User: The target is an Lrp/AsnC family transcriptional regulator from a Desulfobacteraceae bacterium, possibly just one domain of it.

Target sequence: MKEPQNLEEIDRKILDIISHYGNLEFMELWDEIGEDDTLKEHIMTKEEALRRFEFLEAQGFVKSVTDDEGITLWALKK

Starting antibody Fv: VH: QVQLQQSGAELVRPGTSVKVSCKASGYTLIYSPDEWIKQRPGQGLEWIGVINIHNGIINYNEKFRVKATLTADKSSSTAYMQLSSLTSDDSAVYFCARLYFFYWGQGTLVTVSA VL: DIVMTQAAPSVPVTPGESVSISCRSSKSVQNSNGKNFLFWFLQRPGQSPQVLIYRASRRDSGVPDRFSGSGSGTAFTLRISRVEAEDVGVYYCMQDLKRPYTFGSGTRLEIK

This is the structural model for those sequences.
Amino acid sequence: MKEPQNLEEIDRKILDIISHYGNLEFMELWDEIGEDDTLKEHIMTKEEALRRFEFLEAQGFVKSVTDDEGITLWALKK
Amino acid sequence: QVQLQQSGAELVRPGTSVKVSCKASGYTLIYSPDEWIKQRPGQGLEWIGVINIHNGIINYNEKFRVKATLTADKSSSTAYMQLSSLTSDDSAVYFCARLYFFYWGQGTLVTVSA
Amino acid sequence: DIVMTQAAPSVPVTPGESVSISCRSSKSVQNSNGKNFLFWFLQRPGQSPQVLIYRASRRDSGVPDRFSGSGSGTAFTLRISRVEAEDVGVYYCMQDLKRPYTFGSGTRLEIK
Repeated sequence: MKEPQNLEEIDRKILDIISHYGNLEFMELWDEIGEDDTLKEHIMTKEEALRRFEFLEAQGFVKSVTDDEGITLWALKK
Repeated sequence: QVQLQQSGAELVRPGTSVKVSCKASGYTLIYSPDEWIKQRPGQGLEWIGVINIHNGIINYNEKFRVKATLTADKSSSTAYMQLSSLTSDDSAVYFCARLYFFYWGQGTLVTVSA
Repeated sequence: DIVMTQAAPSVPVTPGESVSISCRSSKSVQNSNGKNFLFWFLQRPGQSPQVLIYRASRRDSGVPDRFSGSGSGTAFTLRISRVEAEDVGVYYCMQDLKRPYTFGSGTRLEIK
């Protein structure tokens, strides 16, 4: 069994958002980041948020999927 | 910081085609769809369509479905818009935008002149 | 298509005063979760449009708090308090609830 990578608290909170709401497009995730008192202080730009998503995808925690309208959604892997 | 660089101004004749490019730099965000917007004086802003650079899925405003062809090269994070059968009505500034309209290119002036 | 209407083509203002710019949509731009899919852009002379407000009321990063958005459903207002010279330009609303995305005709802010 692979061991989980050591995640920062902010990464765990991002994963919790996706777990709670299901598949979300980036702007929906950005809305939730802005509502979280901890995340909004640590992720102050959209570029940083996208960098965190790319990191989480590279580590195998999330994946991008595309719906029938071409909208990219971020989803938990597994 | 994301920066979008568009290709330079075009002066073209009616009935020809033109291809405008839009390259992202700073971050190579392949999941960021590329939006295209037309601006003519007195006509305001019109959304042309969007291309998902990662998988090539495109949605057009029906008004532009015959006029515009969107393509992309994800390895270079570059989106393209080709305008065909040009008329004077196509003279405009054309913008690209990424990350849902939060980052805009500088615009490309297309002038169609006999 | 959802038609976006900005009734005022221009609004003159004295520096330091406040101004409101209106935008109406032909159909609701509110989704089932109560979120209003409405952008406000500023296009300064010779520049590309830039986002001021998204989701009707949320300021983009770096946008001064003297810009505020309000409204719901079909009627929206951008308020600019303590207008400065740098606020000169054309203000556009846009709905992004339903494709094709559509813009208002713009309202030009003029400083006197």

How does the antibody sit on it?

Model: All the structures and outcomes here come from prediction, with nothing measured at the bench. Numbering runs sequentially along each chain.

The heavy chain's CDR-H3 rests on a helical face that includes the target's Phe26, Met27, Lys46 and Leu50. CDR-H1 and CDR-H2 reach the strands around target Thr66, Thr72 and Trp74. The light chain supplies salt bridges to target Asp31, Glu35 and Lys46. Each round is compared with the parent, the best design so far.

User: The first round is heavy P33Q + heavy H54K. What happens?

Model: Neither Pro33 in CDR-H1 nor His54 in CDR-H2 has a steady target contact. The pair is a better predicted binder and becomes the parent. Gln33 packs against target Ile71 and hydrogen-bonds to the Thr72 backbone, while Lys54 hydrogen-bonds to target Ser64. Heavy Ile30 also gains target Phe53, and heavy Tyr31 gains Phe26, though heavy Tyr27 lets go of Arg51. Longer polar side chains probably help by reaching the strands, but the credit cannot be divided.

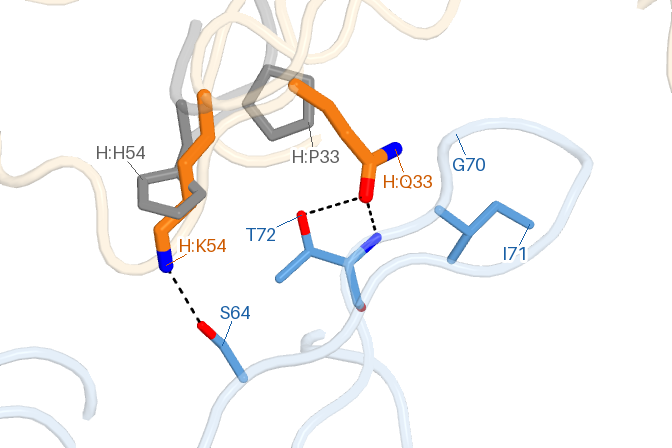
Heavy P33Q + heavy H54K near target Ser64, Gly70, Ile71 and Thr72, with old side chains gray, new ones orange and target residues blue. In every panel, a dashed line is a polar contact in that particular model; the description keeps to bonds found in a majority of the models.

User: What about heavy L99Q?

Model: Leu99 in CDR-H3 nestles against target Phe26, Lys46 and Leu50. The mutation ranks lower. Gln99 keeps only Leu50, which suggests that a polar amide suits this patch of hydrocarbon less well than leucine.

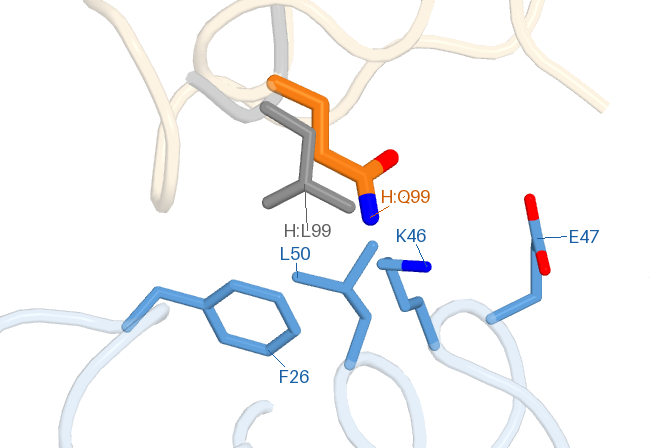
Heavy L99Q with target Phe26, Lys46, Glu47 and Leu50.

User: And heavy I57R?

Model: Ile57 in CDR-H2 lies against target Gly70. Arginine comes out behind in the prediction. It touches target Thr66 instead and forms no salt bridge with the nearby acidic loop, although heavy Lys54 gains one with target Glu57. A compact hydrophobic side chain may fit better against glycine's exposed backbone.

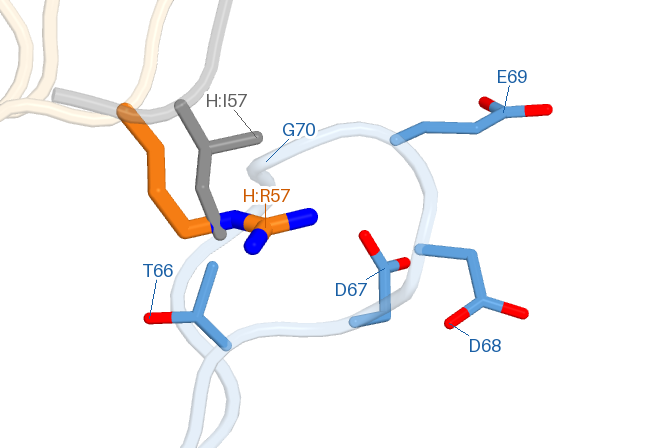
Heavy I57R with target Thr66, Asp67, Asp68, Glu69 and Gly70.

User: How does heavy Y100I + light R99N fare?

Model: Heavy Tyr100 packs against target Met27. Light Arg99, in CDR-L3, touches target Ile71 and hydrogen-bonds to the Glu69 backbone. The combination is strongly disfavored by the calculation. Ile100 still meets Met27, but Asn99 has no steady partner, and heavy Gln33 loses its bond to target Thr72. Losing arginine's reach is a plausible cause, though neither mutation is tested alone.

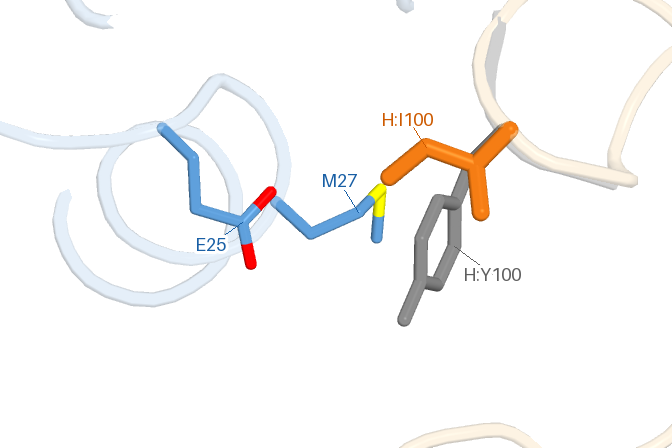
Heavy Y100I with target Glu25 and Met27.

User: What does heavy N52Q do?

Model: Asn52 in CDR-H2 hydrogen-bonds to target Thr72 and the Gly70 backbone. The variant is a much poorer predicted binder. Gln52 makes the same bonds, but heavy Ile57 leaves target Gly70, and heavy Ile30 and Tyr31 lose Phe53 and Phe26. The extra methylene may force the surrounding loops to shift in order to keep those bonds.

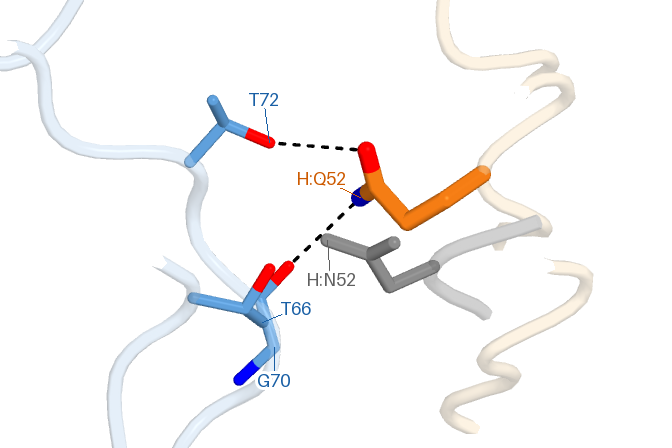
Heavy N52Q with target Thr66, Gly70 and Thr72.

User: What about light D60N?

Model: Asp60 in CDR-L2 forms a salt bridge with target Lys46. The amide version ranks lower. Asn60 still hydrogen-bonds to the lysine, but without charge pairing, and the heavy chain's contacts with target Phe26 and Phe53 disappear. Since the two side chains are so similar in shape, the negative charge is probably what matters.

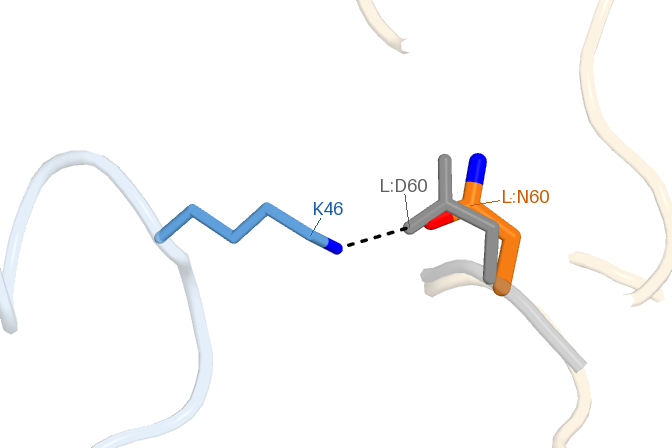
Light D60N with target Lys46.

User: And heavy I30L?

Model: Ile30 in CDR-H1 packs against target Leu50 and Phe53, and its backbone hydrogen-bonds to Trp74. The prediction is about level, so the parent stays. Leu30 covers the same hydrophobic residues and adds target Glu54, without the Trp74 bond. Either branching pattern seems to fit.

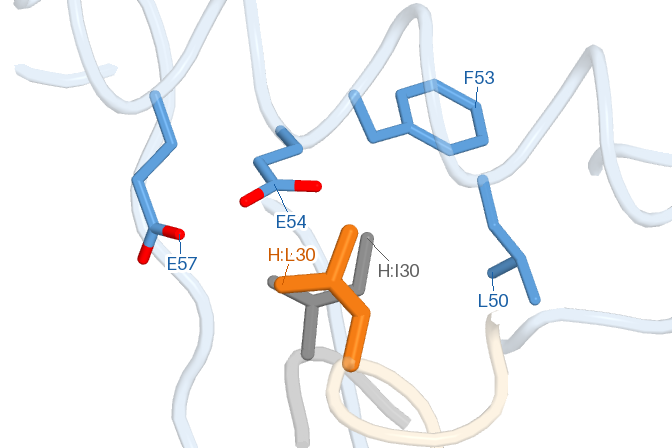
Heavy I30L with target Leu50, Phe53, Glu54 and Glu57.

User: What comes of light D60Y + light S61L?

Model: Asp60 pairs with target Lys46, and its neighbor Ser61 hydrogen-bonds to the target's Met44 backbone. This variant comes out far behind in the prediction. It has no reliably placed complex, so new contacts cannot be read. Replacing small polar partners with bulky, uncharged side chains could both remove bonds and crowd this edge.

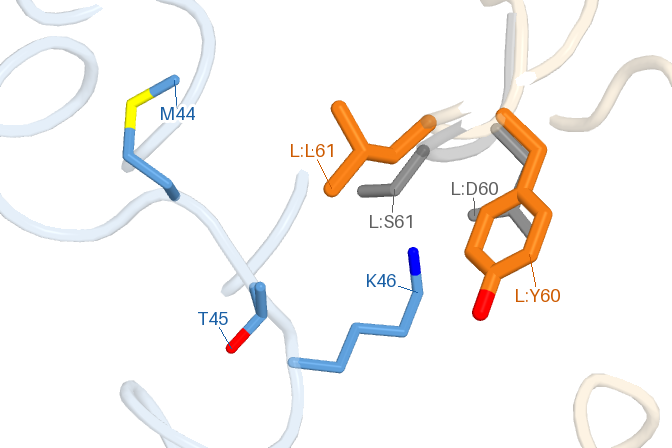
Light D60Y + light S61L with target Met44, Thr45 and Lys46.

User: How about heavy D34T + heavy N55S + light Q30L?

Model: Heavy Asp34 and light Gln30 have no steady target contact, while heavy Asn55 in CDR-H2 touches and hydrogen-bonds to target Thr66. The trio is favored by the calculation and becomes the parent. Ser55 keeps the packing without the bond, and Thr34 and Leu30 stay off the target. Elsewhere, heavy Asn52 settles against target Thr66, heavy Phe102 against Phe26, and light Lys35 against Asp31. The benefit may be an indirect improvement in fit, and no single mutation can claim it.

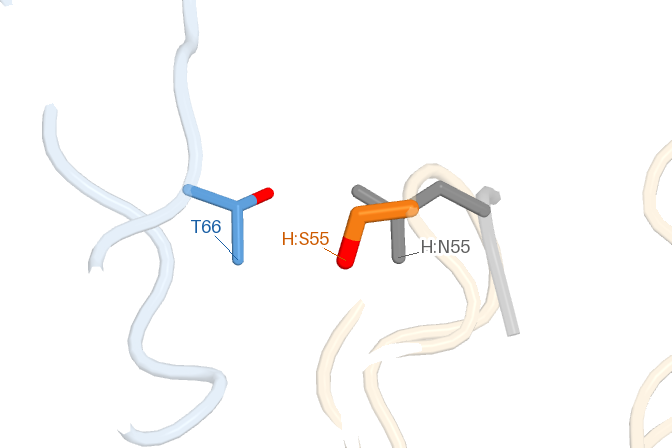
Heavy N55S with target Thr66.

User: What happens with heavy T28D + light D60S?

Model: Heavy Thr28 in CDR-H1 rests on target Glu54 and bonds to it through its backbone, while light Asp60 pairs with target Lys46. The result is a far poorer predicted binder. Asp28 only grazes Glu54, Ser60 has no steady contact, and heavy Ile30 loses target Phe53 and Trp74. Putting an acid beside an acid and removing a salt bridge could each contribute.

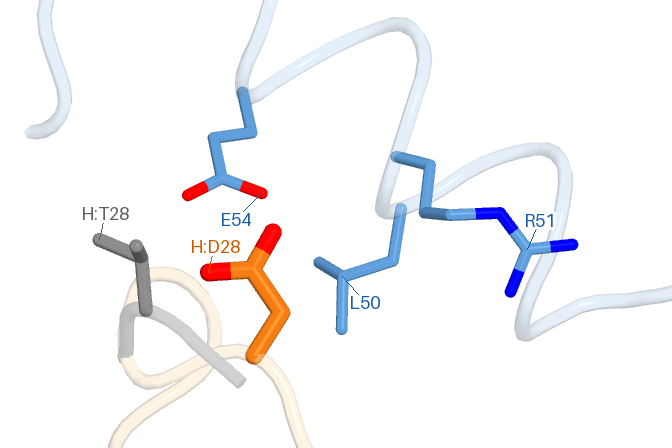
Heavy T28D with target Leu50, Arg51 and Glu54.

User: And heavy N52L + light R55N?

Model: In this parent, heavy Asn52 hydrogen-bonds to target Thr66, Thr72 and the Gly70 backbone. Light Arg55 in CDR-L2 lies against target Met27 and forms a salt bridge with Asp31. The pair ranks far lower, and the prediction settles on no trustworthy arrangement. Leucine's side chain cannot hydrogen-bond and asparagine carries no charge, so anchors on both chains are probably lost together.

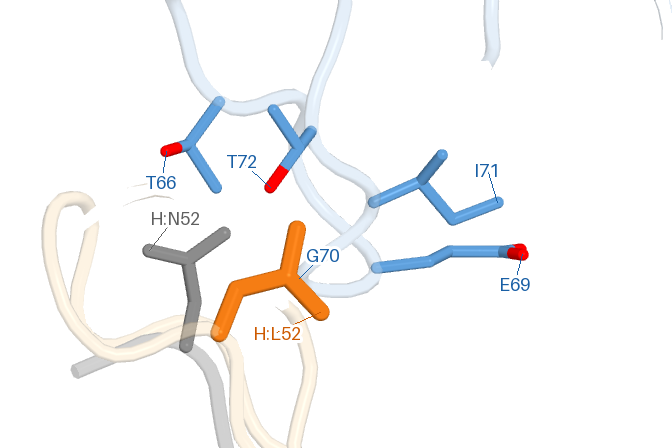
Heavy N52L overlaid on the parent's pose, with target Thr66, Glu69, Gly70, Ile71 and Thr72.

User: What about heavy Y27N + heavy T28H?

Model: Tyr27 in CDR-H1 only brushes target Glu47, Arg51 and Glu54, whereas Thr28 packs against Glu54 and makes a backbone bond to it. The calculation disfavors the pair. His28 hydrogen-bonds to Glu54 and Asn27 skims it, but heavy Ile30 and Tyr31 lose contacts with the target's aromatic residues. The original residues may help position the rest of the loop.

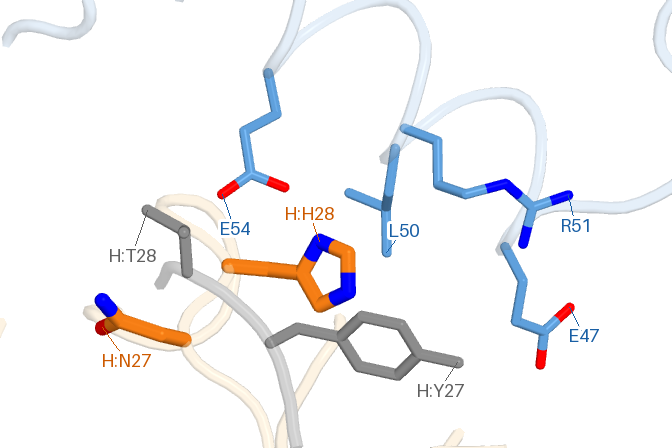
Heavy Y27N + heavy T28H with target Glu47, Leu50, Arg51 and Glu54.

User: How does heavy N52L + heavy K54H do?

Model: Asn52 bonds to target Thr66, Gly70 and Thr72, and Lys54 to target Ser64. The variant falls far behind in the prediction. Leu52 merely packs against Gly70, His54 has no steady contact, and heavy Ser55 slips off Thr66. Stripping these hydrogen bonds from CDR-H2 likely loosens its hold on the strands, though each mutation's share is unknown.

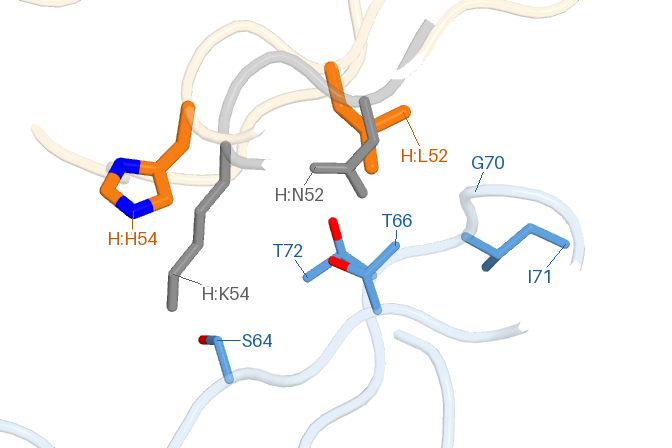
Heavy N52L + heavy K54H with target Ser64, Thr66, Gly70, Ile71 and Thr72.

User: And heavy Q33E?

Model: Gln33 packs against target Ile71 and hydrogen-bonds to the Thr72 backbone. Glutamate makes a poorer predicted binder. Both contacts survive, so they do not explain the drop, but heavy Tyr31 loses target Trp74, heavy Phe102 loses Phe26, and light Phe39 loses Met27. A negative charge may be costly to shield from water here, on an already acidic target.

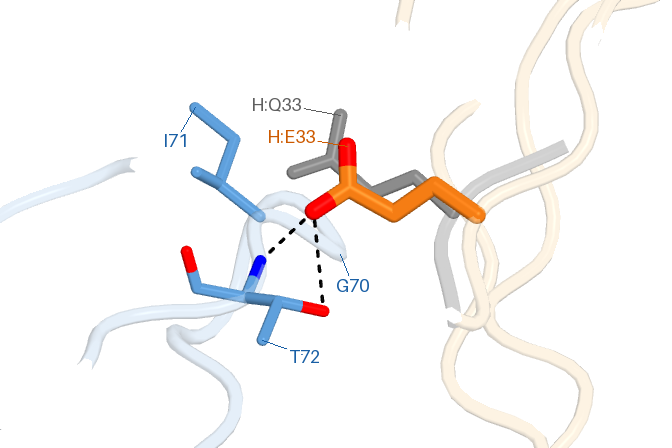
Heavy Q33E with target Gly70, Ile71 and Thr72.

User: What about heavy Y31S + heavy Y100F + light R55E?

Model: Heavy Tyr31 packs against target Phe26, Thr72 and Trp74. Heavy Tyr100 and light Arg55 both touch target Met27, and Arg55 also pairs with Asp31. The set ranks lower. Ser31 has no steady contact, Phe100 keeps Met27 and adds target Glu25, and Glu55 puts a like charge beside Asp31. The lost aromatic packing and the charge reversal are both plausible causes.

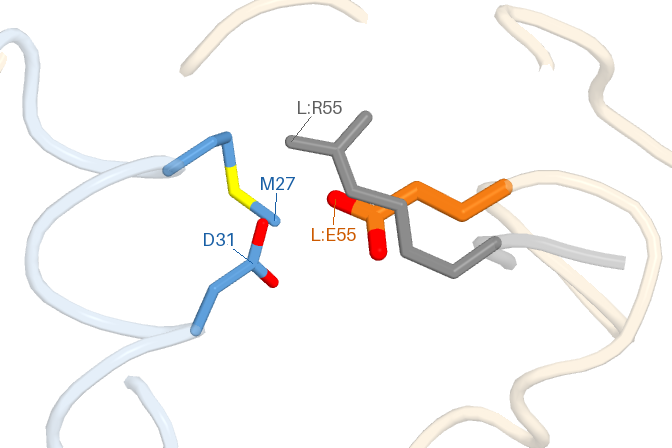
Light R55E with target Met27 and Asp31.

User: What does heavy Y100H do?

Model: Tyr100 in CDR-H3 rests on target Met27. Histidine comes out ahead in the prediction and is carried forward. His100 packs against the same methionine, so the contacts leave the gain unexplained. Its smaller, more polar ring may simply be easier to accommodate.

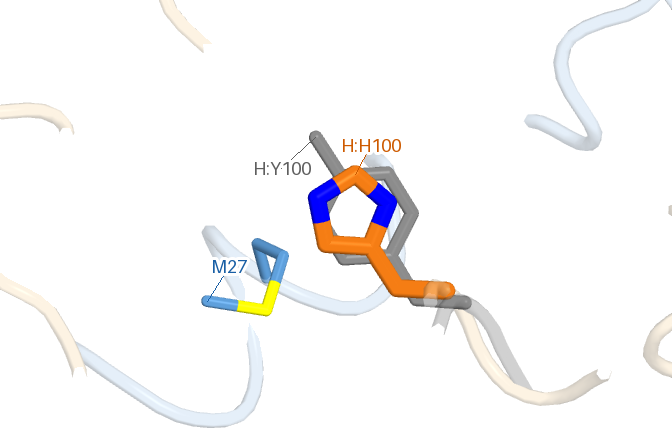
Heavy Y100H with target Met27.

User: Which design is best overall?

Model: The one just formed, carrying heavy P33Q + D34T + H54K + N55S + Y100H and light Q30L. It is a far better predicted binder than the start, with a confidently modelled interface.

Final sequence: VH: QVQLQQSGAELVRPGTSVKVSCKASGYTLIYSQTEWIKQRPGQGLEWIGVINIKSGIINYNEKFRVKATLTADKSSSTAYMQLSSLTSDDSAVYFCARLHFFYWGQGTLVTVSA VL: DIVMTQAAPSVPVTPGESVSISCRSSKSVLNSNGKNFLFWFLQRPGQSPQVLIYRASRRDSGVPDRFSGSGSGTAFTLRISRVEAEDVGVYYCMQDLKRPYTFGSGTRLEIK

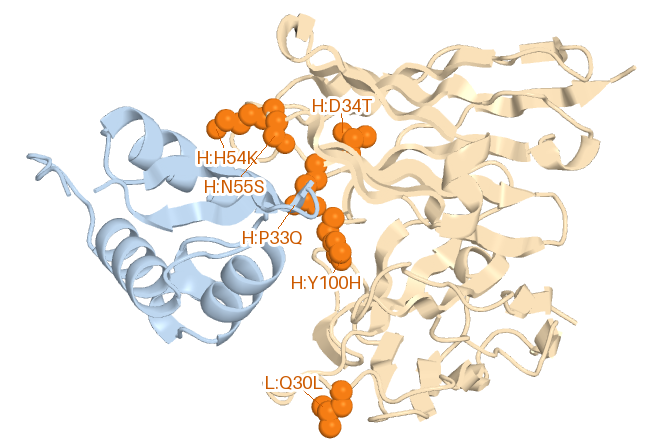
The whole final complex, with the target pale blue, the binder pale orange and side chains that differ from the start as orange spheres.

User: So what does this target want from a binder?

Model: On the strands, the predictions favor polar side chains of the right length. Heavy Asn52 bonds to target Thr66, Gly70 and Thr72, neutral heavy Gln33 reaches the Thr72 backbone, and heavy Lys54 reaches Ser64. Beside them, heavy Ile57 covers Gly70.

Over target Phe26, Leu50, Phe53 and Trp74, they favor hydrophobic packing from heavy Leu99, Tyr31 and Phe102, with isoleucine or leucine at heavy 30. Against target Met27, histidine at heavy 100 is preferred to tyrosine.

On the light chain, the favored designs keep Asp60 opposite target Lys46, Lys35 and Arg55 opposite Asp31, and Arg99 at the Glu69 backbone.

The calculation disfavors lengthening heavy 52, making heavy 99 polar, placing arginine at heavy 57 or glutamate at heavy 33, and neutralizing light 60. Acids facing target Asp31 or Glu54 and leucine at heavy 52 also look best avoided, though that evidence comes only from combined mutations.